A protein surface built largely from loops poses an awkward chemical problem. Oily side chains sit beside charges and exposed backbone, so a binder has to cover the nonpolar parts while compensating any polar group that it takes out of water. The site considered here, on a DUF1499 domain-containing protein from Chloroflexales, is such a surface. All structures and binding effects below are model predictions, not experimental measurements.

Target sequence: MVGAPEGLGVRDGHLAPCPASPNCVSTQADQADREHAMTPIAYGGPAASAIASIAELVAAEPRTEIVTAEGPYLHAVFRSPTMGYPDDVEFYVDEAAGLIHFRSASRLGESDLGVNRRRMQGLIAALEAVLK

The starting design, a helical minibinder of 89 residues: MKILTEEERKEVFEELLKEGFSEEEAEDILRMALFYVESLEKGKITFEEVKEKIKEEIKKVATDPRKARAHIFLFKLFEKLEKKHKKKQ

Computed backbone of the complex, before any changes:
């Protein structure tokens, strides 16, 4: 089993950068970097409410484990159904900016066949429905 | 040297669907195959070591027929890729 990579978490308002490999998406990537970039979620409420909603949505997904949920930050591991392939999903709520940032990255290999982007697209839709 | 070309990746995915795996499962199995291929191409592991790792996984998941079938597919795939690789030498 592959453990979590080093450098996850939030430092000075920033999640870890994506590596060069395409198996990572981030709202804090350069928006011109179409392979890695995604749009952050607009959110004007308290970070604690957002993190609680994120935790509920993540816990309802199959094969997930919440590793950390502290303050404006949540880290969960998603595992694929058959092979147990681990992806790290992180959220950071920037209350001052009114944004929820996220990063979704595979622990193994370089290619994810678009899994990380599709996961986050689904979670965004679910969060927007809940966080109104 | 490419152990698995992009056209072959597509063929593997279609084979997985024909064997009754869902698209999500086929994608998952293919991601694992690509991880092994990358390790082979970088010289980090041998074909024998890949096959032994897959055999170990089969033993761990023996009570779950769906997971067992997935690893058996991978084992057969890497037997095939090994034979192809040796013919090119």
């Amino acid at each position: 089993m592959v453990g979590a990579p080093e450098g996850l978490g939030v430092r000075d308002g920033h999640l870890a950068p994506c590596p060069a490999s395409p198996n990572c998406v981030s709202t804090q990537a350069d928006q011109a970097d179409r392979e890695h970039a995604m749009t952050p979620i607009a959110y004007g409420g308290p970070a604690a409410s957002a993190i609680a909603s994120i935790a509920e949505l993540v816990a309802a997904e199959p094969r997930t484990e919440i590793v950390t949920a502290e303050g404006p930050y949540l880290h969960a591991v998603f595992r694929s159904p058959t092979m147990g392939y681990p992806d790290d999903v992180e959220f950071y709520v920037d209350e001052a900016a009114g944004l929820i940032h996220f990063r979704s990255a595979s622990r193994l290999g370089e290619s994810d066949l678009g899994v990380n982007r599709r996961r986050m697209q689904g979670l965004i839709a679910a969060l927007e429905a809940v966080l109104k | 040297m490419k152990i698995l070309t992009e056209e072959e990746r597509k063929e593997v995915f279609e084979e997985l669907l024909k064997e009754g795996f869902s698209e999500e499962e086929a994608e998952d199995i293919l991601r694992m195959a690509l991880f092994y291929v990358e390790s082979l191409e970088k010289g980090k592991i041998t074909f024998e070591e890949v096959k032994e790792k897959i055999k170990e996984e089969i033993k761990k998941v023996a009570t779950d027929p769906r997971k067992a079938r997935a690893h058996i597919f991978l084992f057969k795939l890497f037997e095939k890729l090994e034979k192809k690789h040796k013919k090119k030498q």

The binder meets the target mainly through helix 2, with some help from helix 4. Each candidate carries one mutation and is compared with the parent sequence, meaning the best design up to that point.

## E to K at position 79

What does reversing a charge on binder helix 4 do?

Result: The candidate ranks about the same, and the parent sequence stays. Neither E nor K makes lasting contact with the target, which probably explains the indifference to charge.

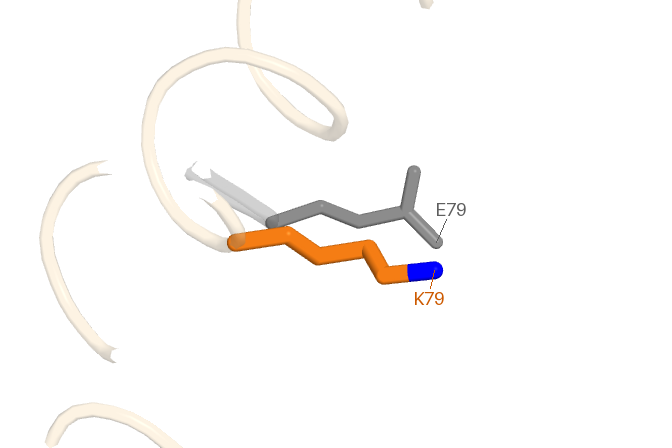
E to K at position 79, with the old side chain gray and the new one orange; target residues, blue in other close-ups, are too distant to appear. Each close-up shows one of several predicted models, with close polar atoms joined by dashes; only those that persist from model to model count as bonds in the text.

## D to L at position 28

Can a nonpolar side chain replace this acid on helix 2?

Result: The candidate ranks far worse and is dropped. Binder D28 hydrogen-bonds to target S80 and the backbone of T82 and M83, which L cannot do. The mutant has no reliable predicted placement, so we can only infer that bulk without those bonds suits this spot poorly.

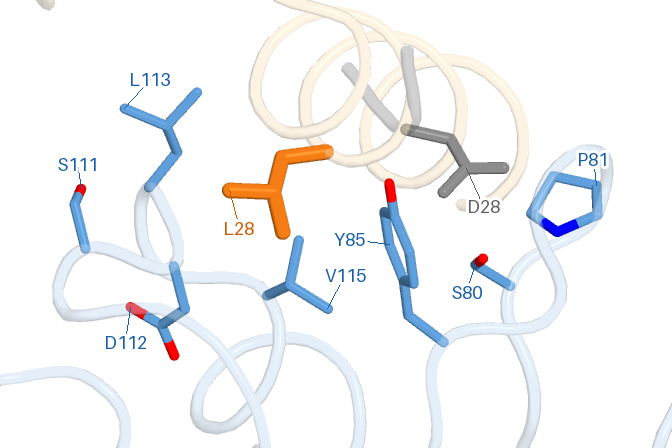
D to L at position 28, with target residues including S80, P81 and Y85.

## L to F at position 34

How does an aromatic ring fare in place of leucine?

Result: It underperforms in silico, so L stays. Both side chains rest against target L113, but with F present, binder E27 and L30 lose their own contacts with that residue. The larger ring may disturb the fit of its neighbors.

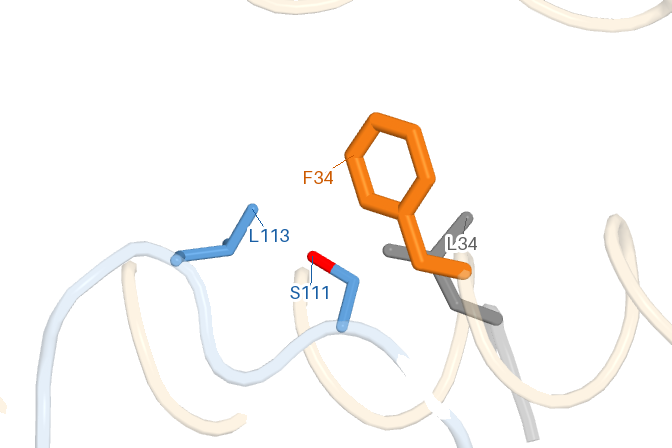
L to F at position 34, beside target S111 and L113.

## D to V at position 28

What about a compact, branched side chain at position 28?

Result: This is a far poorer predicted binder, and D is kept. V cannot hydrogen-bond to the target as D does, and its branching is awkward in a helix. Either could matter, but the modelled complex is too uncertain to tell.

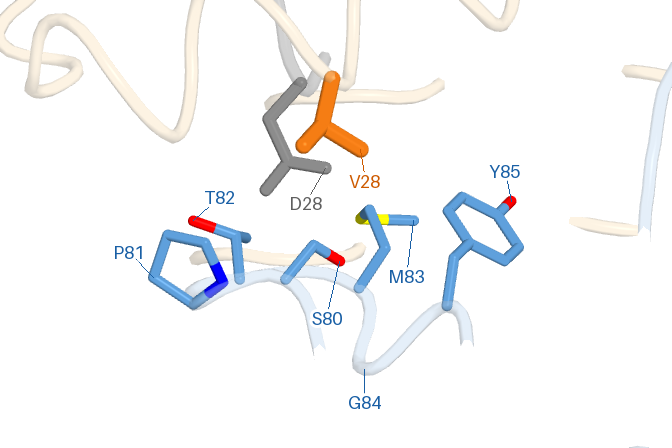
D to V at position 28, with target S80 through Y85.

## V to S at position 37

Does a small polar residue make a difference further along helix 2?

Result: The candidate ranks better and becomes the parent sequence. Neither V nor S consistently touches the target. Next door, however, binder E38 no longer sits close to the negative charge of target E110, so the gain may come indirectly from reduced repulsion.

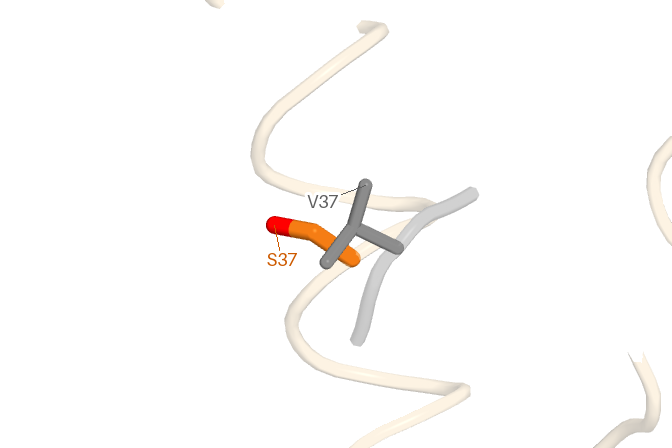
V to S at position 37, with no target residue near enough to show.

## R to T at position 31

What happens when a long, positive side chain becomes short and neutral?

Result: The mutation is predicted to weaken binding greatly and is discarded. Binder R31 lies against target Y85, D112, L113 and V115, forms a salt bridge with D87 and hydrogen-bonds to S106. T probably lacks the reach and charge to substitute, although how this candidate docks is unresolved.

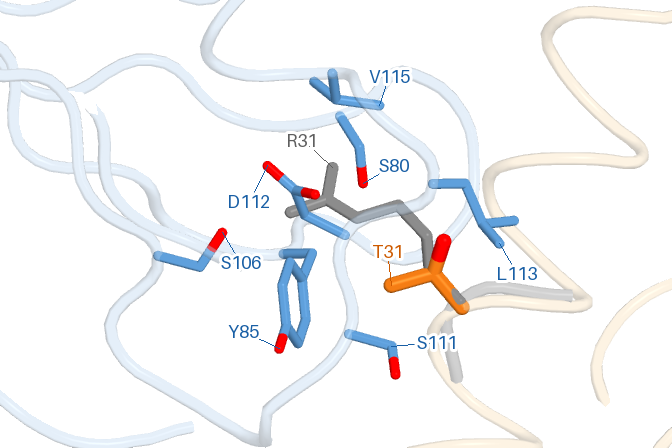
R to T at position 31, with target residues including Y85, S106, L113 and V115.

## D to V at position 28, with S37

How does this mutation behave now that the binder carries S37?

Result: It again ranks far worse and is left behind. In the parent sequence, D28 still bonds to target S80 and the T82 and M83 backbone. V presumably takes up room without replacing those bonds, though no dependable structure confirms this.

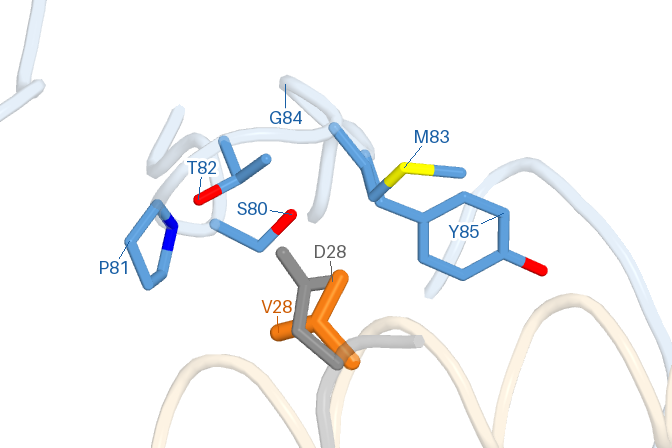
D to V at position 28, shown against target S80 through Y85.

## R to M at position 31

Can a long, uncharged side chain stand in for arginine?

Result: The change is computed to be unfavorable, so R remains. M preserves the contacts with target Y85, D112, L113 and V115 but loses the D87 salt bridge and S106 hydrogen bond. Binder E38 also comes near the like charge of target E110 again. The loss is milder than with T, suggesting that both the long stem and the charged tip of R contribute.

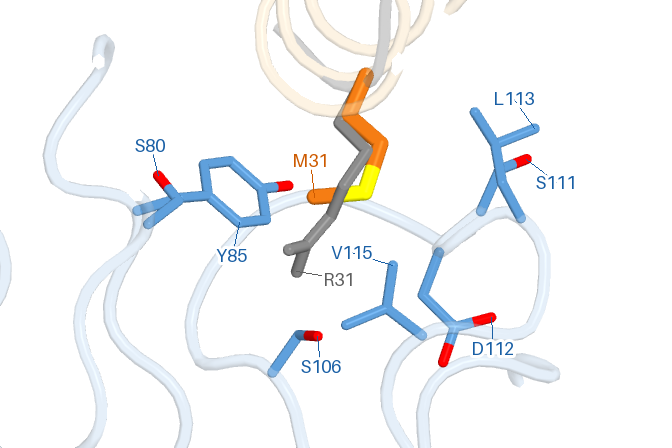
R to M at position 31, among target residues including Y85, S106, D112 and V115.

## A to T at position 70

What follows from a somewhat larger residue on helix 4?

Result: The candidate is a poorer predicted binder and is not kept. Binder A70 only grazes target T82 and M83, whereas the new side chain settles against T82. That contact does not explain the loss; threonine's weaker preference for helices might.

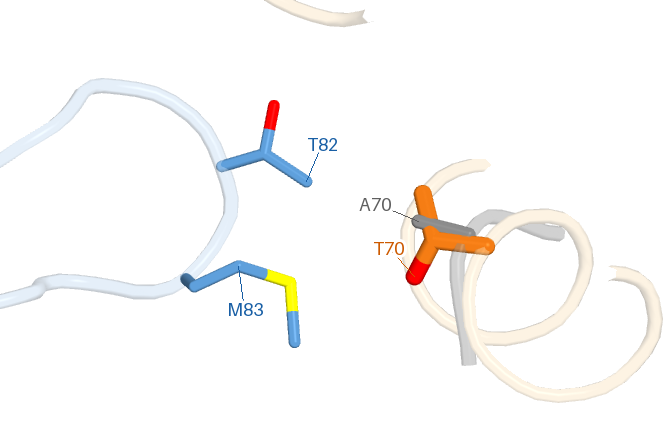
A to T at position 70, next to target T82 and M83.

## E to M at position 24

Does it matter if this acid on helix 2 becomes nonpolar?

Result: Predicted binding is essentially unchanged, and the parent sequence stands. M gives up the salt bridge to target R63 but still leans on P81. The bridge may be worth little, as is common when water competes for both charges.

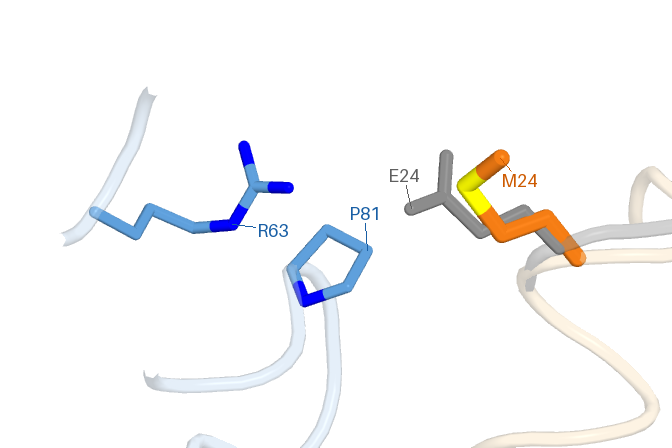
E to M at position 24, with target R63 and P81.

## L to R at position 34

How is a positive charge received at position 34?

Result: The candidate ranks worse, and L is retained. The contact with target L113 disappears, R merely brushes target S111, and binder E38 loses a hydrogen bond to that serine. Together with the F result, this points to a preference for a modest nonpolar side chain.

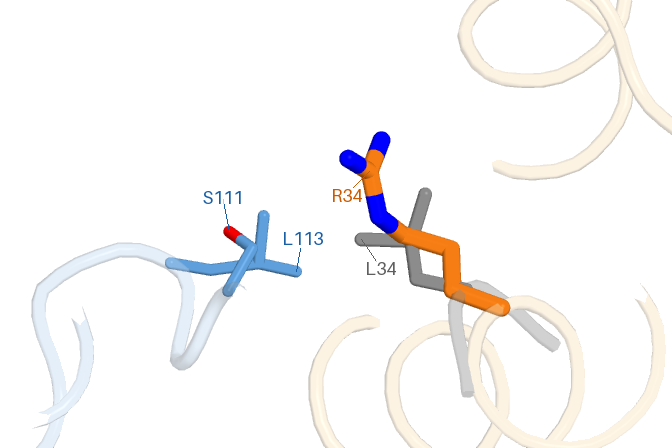
L to R at position 34, near target S111 and L113.

## E to Q at position 24

What if position 24 keeps its shape but loses its charge?

Result: The ranking is about level, so E stays. Like M, Q keeps the contact with target P81 without the salt bridge to R63, further evidence that this charge pair is dispensable.

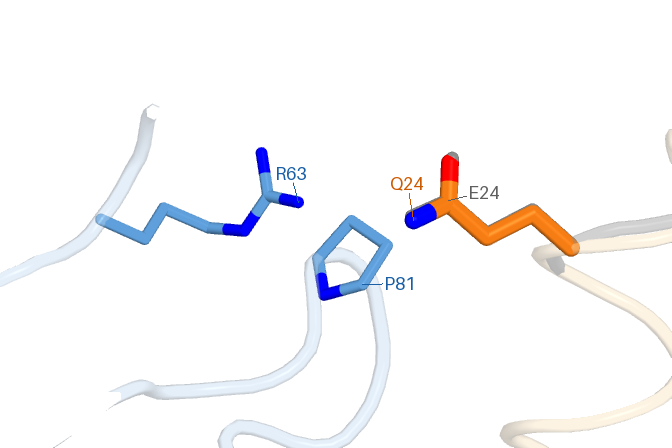
E to Q at position 24, alongside target R63 and P81.

## D to N at position 28

How does a similar acid-to-amide swap play out at position 28?

Result: It is computed to be strongly unfavorable and is set aside. N is about the size of D, but replaces an oxygen that accepts hydrogen bonds with a group that donates them. This may mismatch target S80 and the T82 and M83 backbone, though the prediction offers no trustworthy arrangement to inspect.

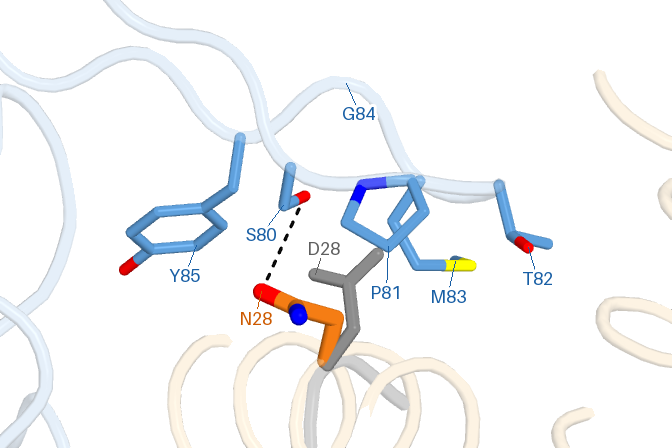
D to N at position 28, with target S80 through Y85.

## D to G at position 28

What happens with no side chain here at all?

Result: The candidate ranks far better and becomes the parent sequence, carrying G28 along with S37. G gives up the hydrogen bonds of D and only skims target S80, M83 and Y85. Meanwhile, binder E25 gains contacts with target P81 and T82, including a hydrogen bond to T82.

A plausible reading is that space is tight. D partly pays for its bulk with well-matched bonds, L, V and N do not, and G lets the helix settle against the target loop.

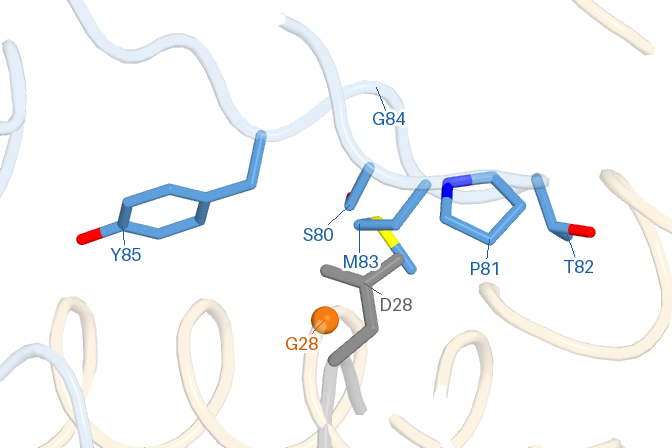
D to G at position 28, facing target S80 through Y85.

## G to M at position 28

Can a flexible, nonpolar side chain take the place of glycine?

Result: It underperforms in silico by a wide margin, so G stays. Even G lightly touches target S80, M83 and Y85, so M probably crowds them. This remains an inference, because the mutant cannot be placed with confidence.

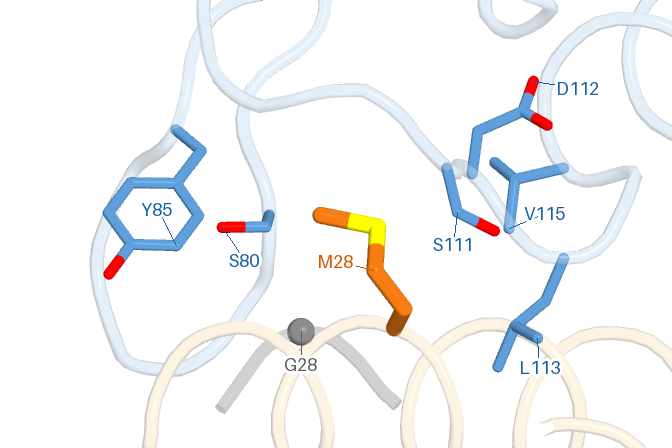
G to M at position 28, with target residues including S80, Y85 and L113.

## M to F at position 32

What does an aromatic ring do one helical turn further on?

Result: The mutation is predicted to strengthen binding and joins the parent sequence. F keeps the contacts that M makes with target M83 and Y85 and extends to G84 and L108. Binder A70 also comes to rest on target M83. The broad, rigid ring seems to cover this largely nonpolar patch more fully.

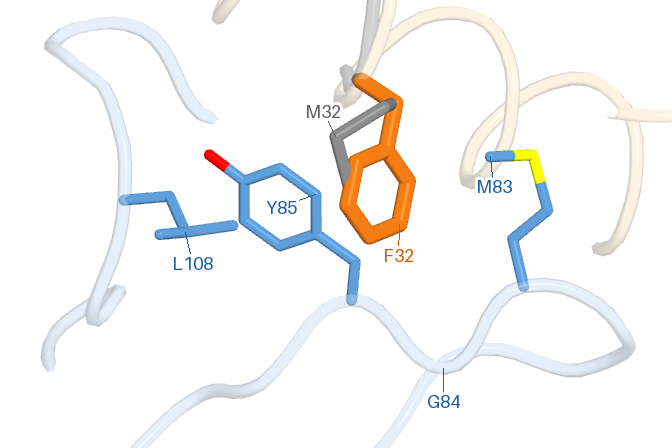
M to F at position 32, with target M83, G84, Y85 and L108.

## A to K at position 68

Does an added positive charge on helix 4 change anything?

Result: The mutation is computed to be roughly neutral and is not carried forward. Neither residue engages the target in a sustained way, so the charge probably has little to act on.

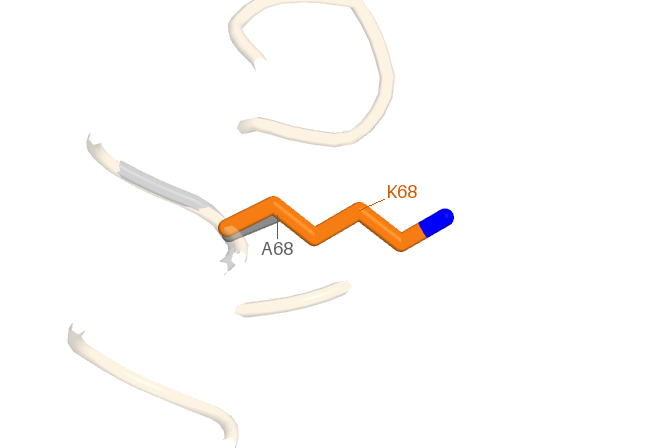
A to K at position 68, with no target residue within drawing range.

## F to L at position 32

How does a branched nonpolar side chain compare with the ring?

Result: The candidate is a much poorer predicted binder, and F stays. L reaches only target Y85, losing M83, G84 and L108, and binder L74 also loses touch with target M83. Binder R31 gains a contact with target D112, apparently too little to compensate. Being nonpolar seems insufficient here without the reach to span the patch.

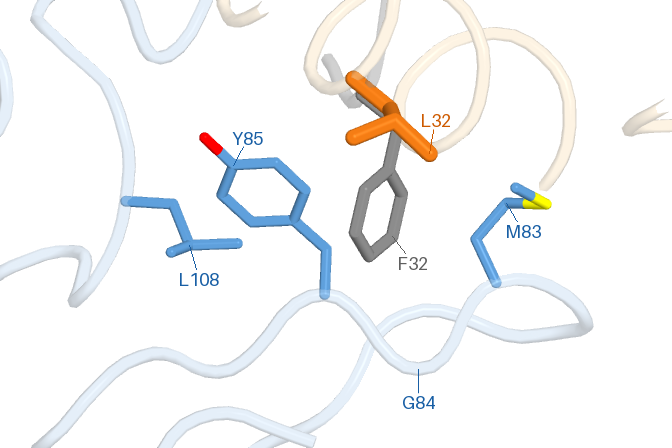
F to L at position 32, with target M83, G84, Y85 and L108.

## The resulting design

The best design overall combines V to S at position 37, D to G at position 28 and M to F at position 32. It ranks far better than the starting design, and its interface is predicted with confidence.

Final sequence: MKILTEEERKEVFEELLKEGFSEEEAEGILRFALFYSESLEKGKITFEEVKEKIKEEIKKVATDPRKARAHIFLFKLFEKLEKKHKKKQ

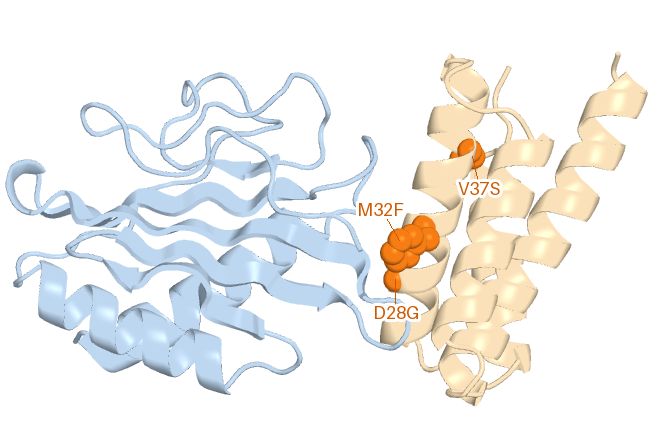
The whole final complex, with the target pale blue, the binder pale orange and the side chains that differ from the start as orange spheres.

## What this target wants from a binder

The predictions favor an interface carried by binder positions 28, 31, 32 and 34 on helix 2. Position 28 does best as G, which appears to leave room for the target loop and lets binder E25 reach target T82. Position 31 favors R, with its stem along target Y85, L113 and V115 and its tip bonded to D87 and S106. Position 32 favors the aromatic F, spanning target M83, G84, Y85 and L108, and position 34 favors L against target L113.

Around that core, the predictions prefer S to V at position 37 and A to T at position 70. They are indifferent to the charge changes tried at positions 24, 68 and 79, even where a salt bridge is lost.

The choices computed to be unfavorable at the core are the ones to avoid: L, V, M or even the conservative N at position 28, an uncharged or shortened side chain at 31, a shorter branched one at 32, and a ring or positive charge at 34.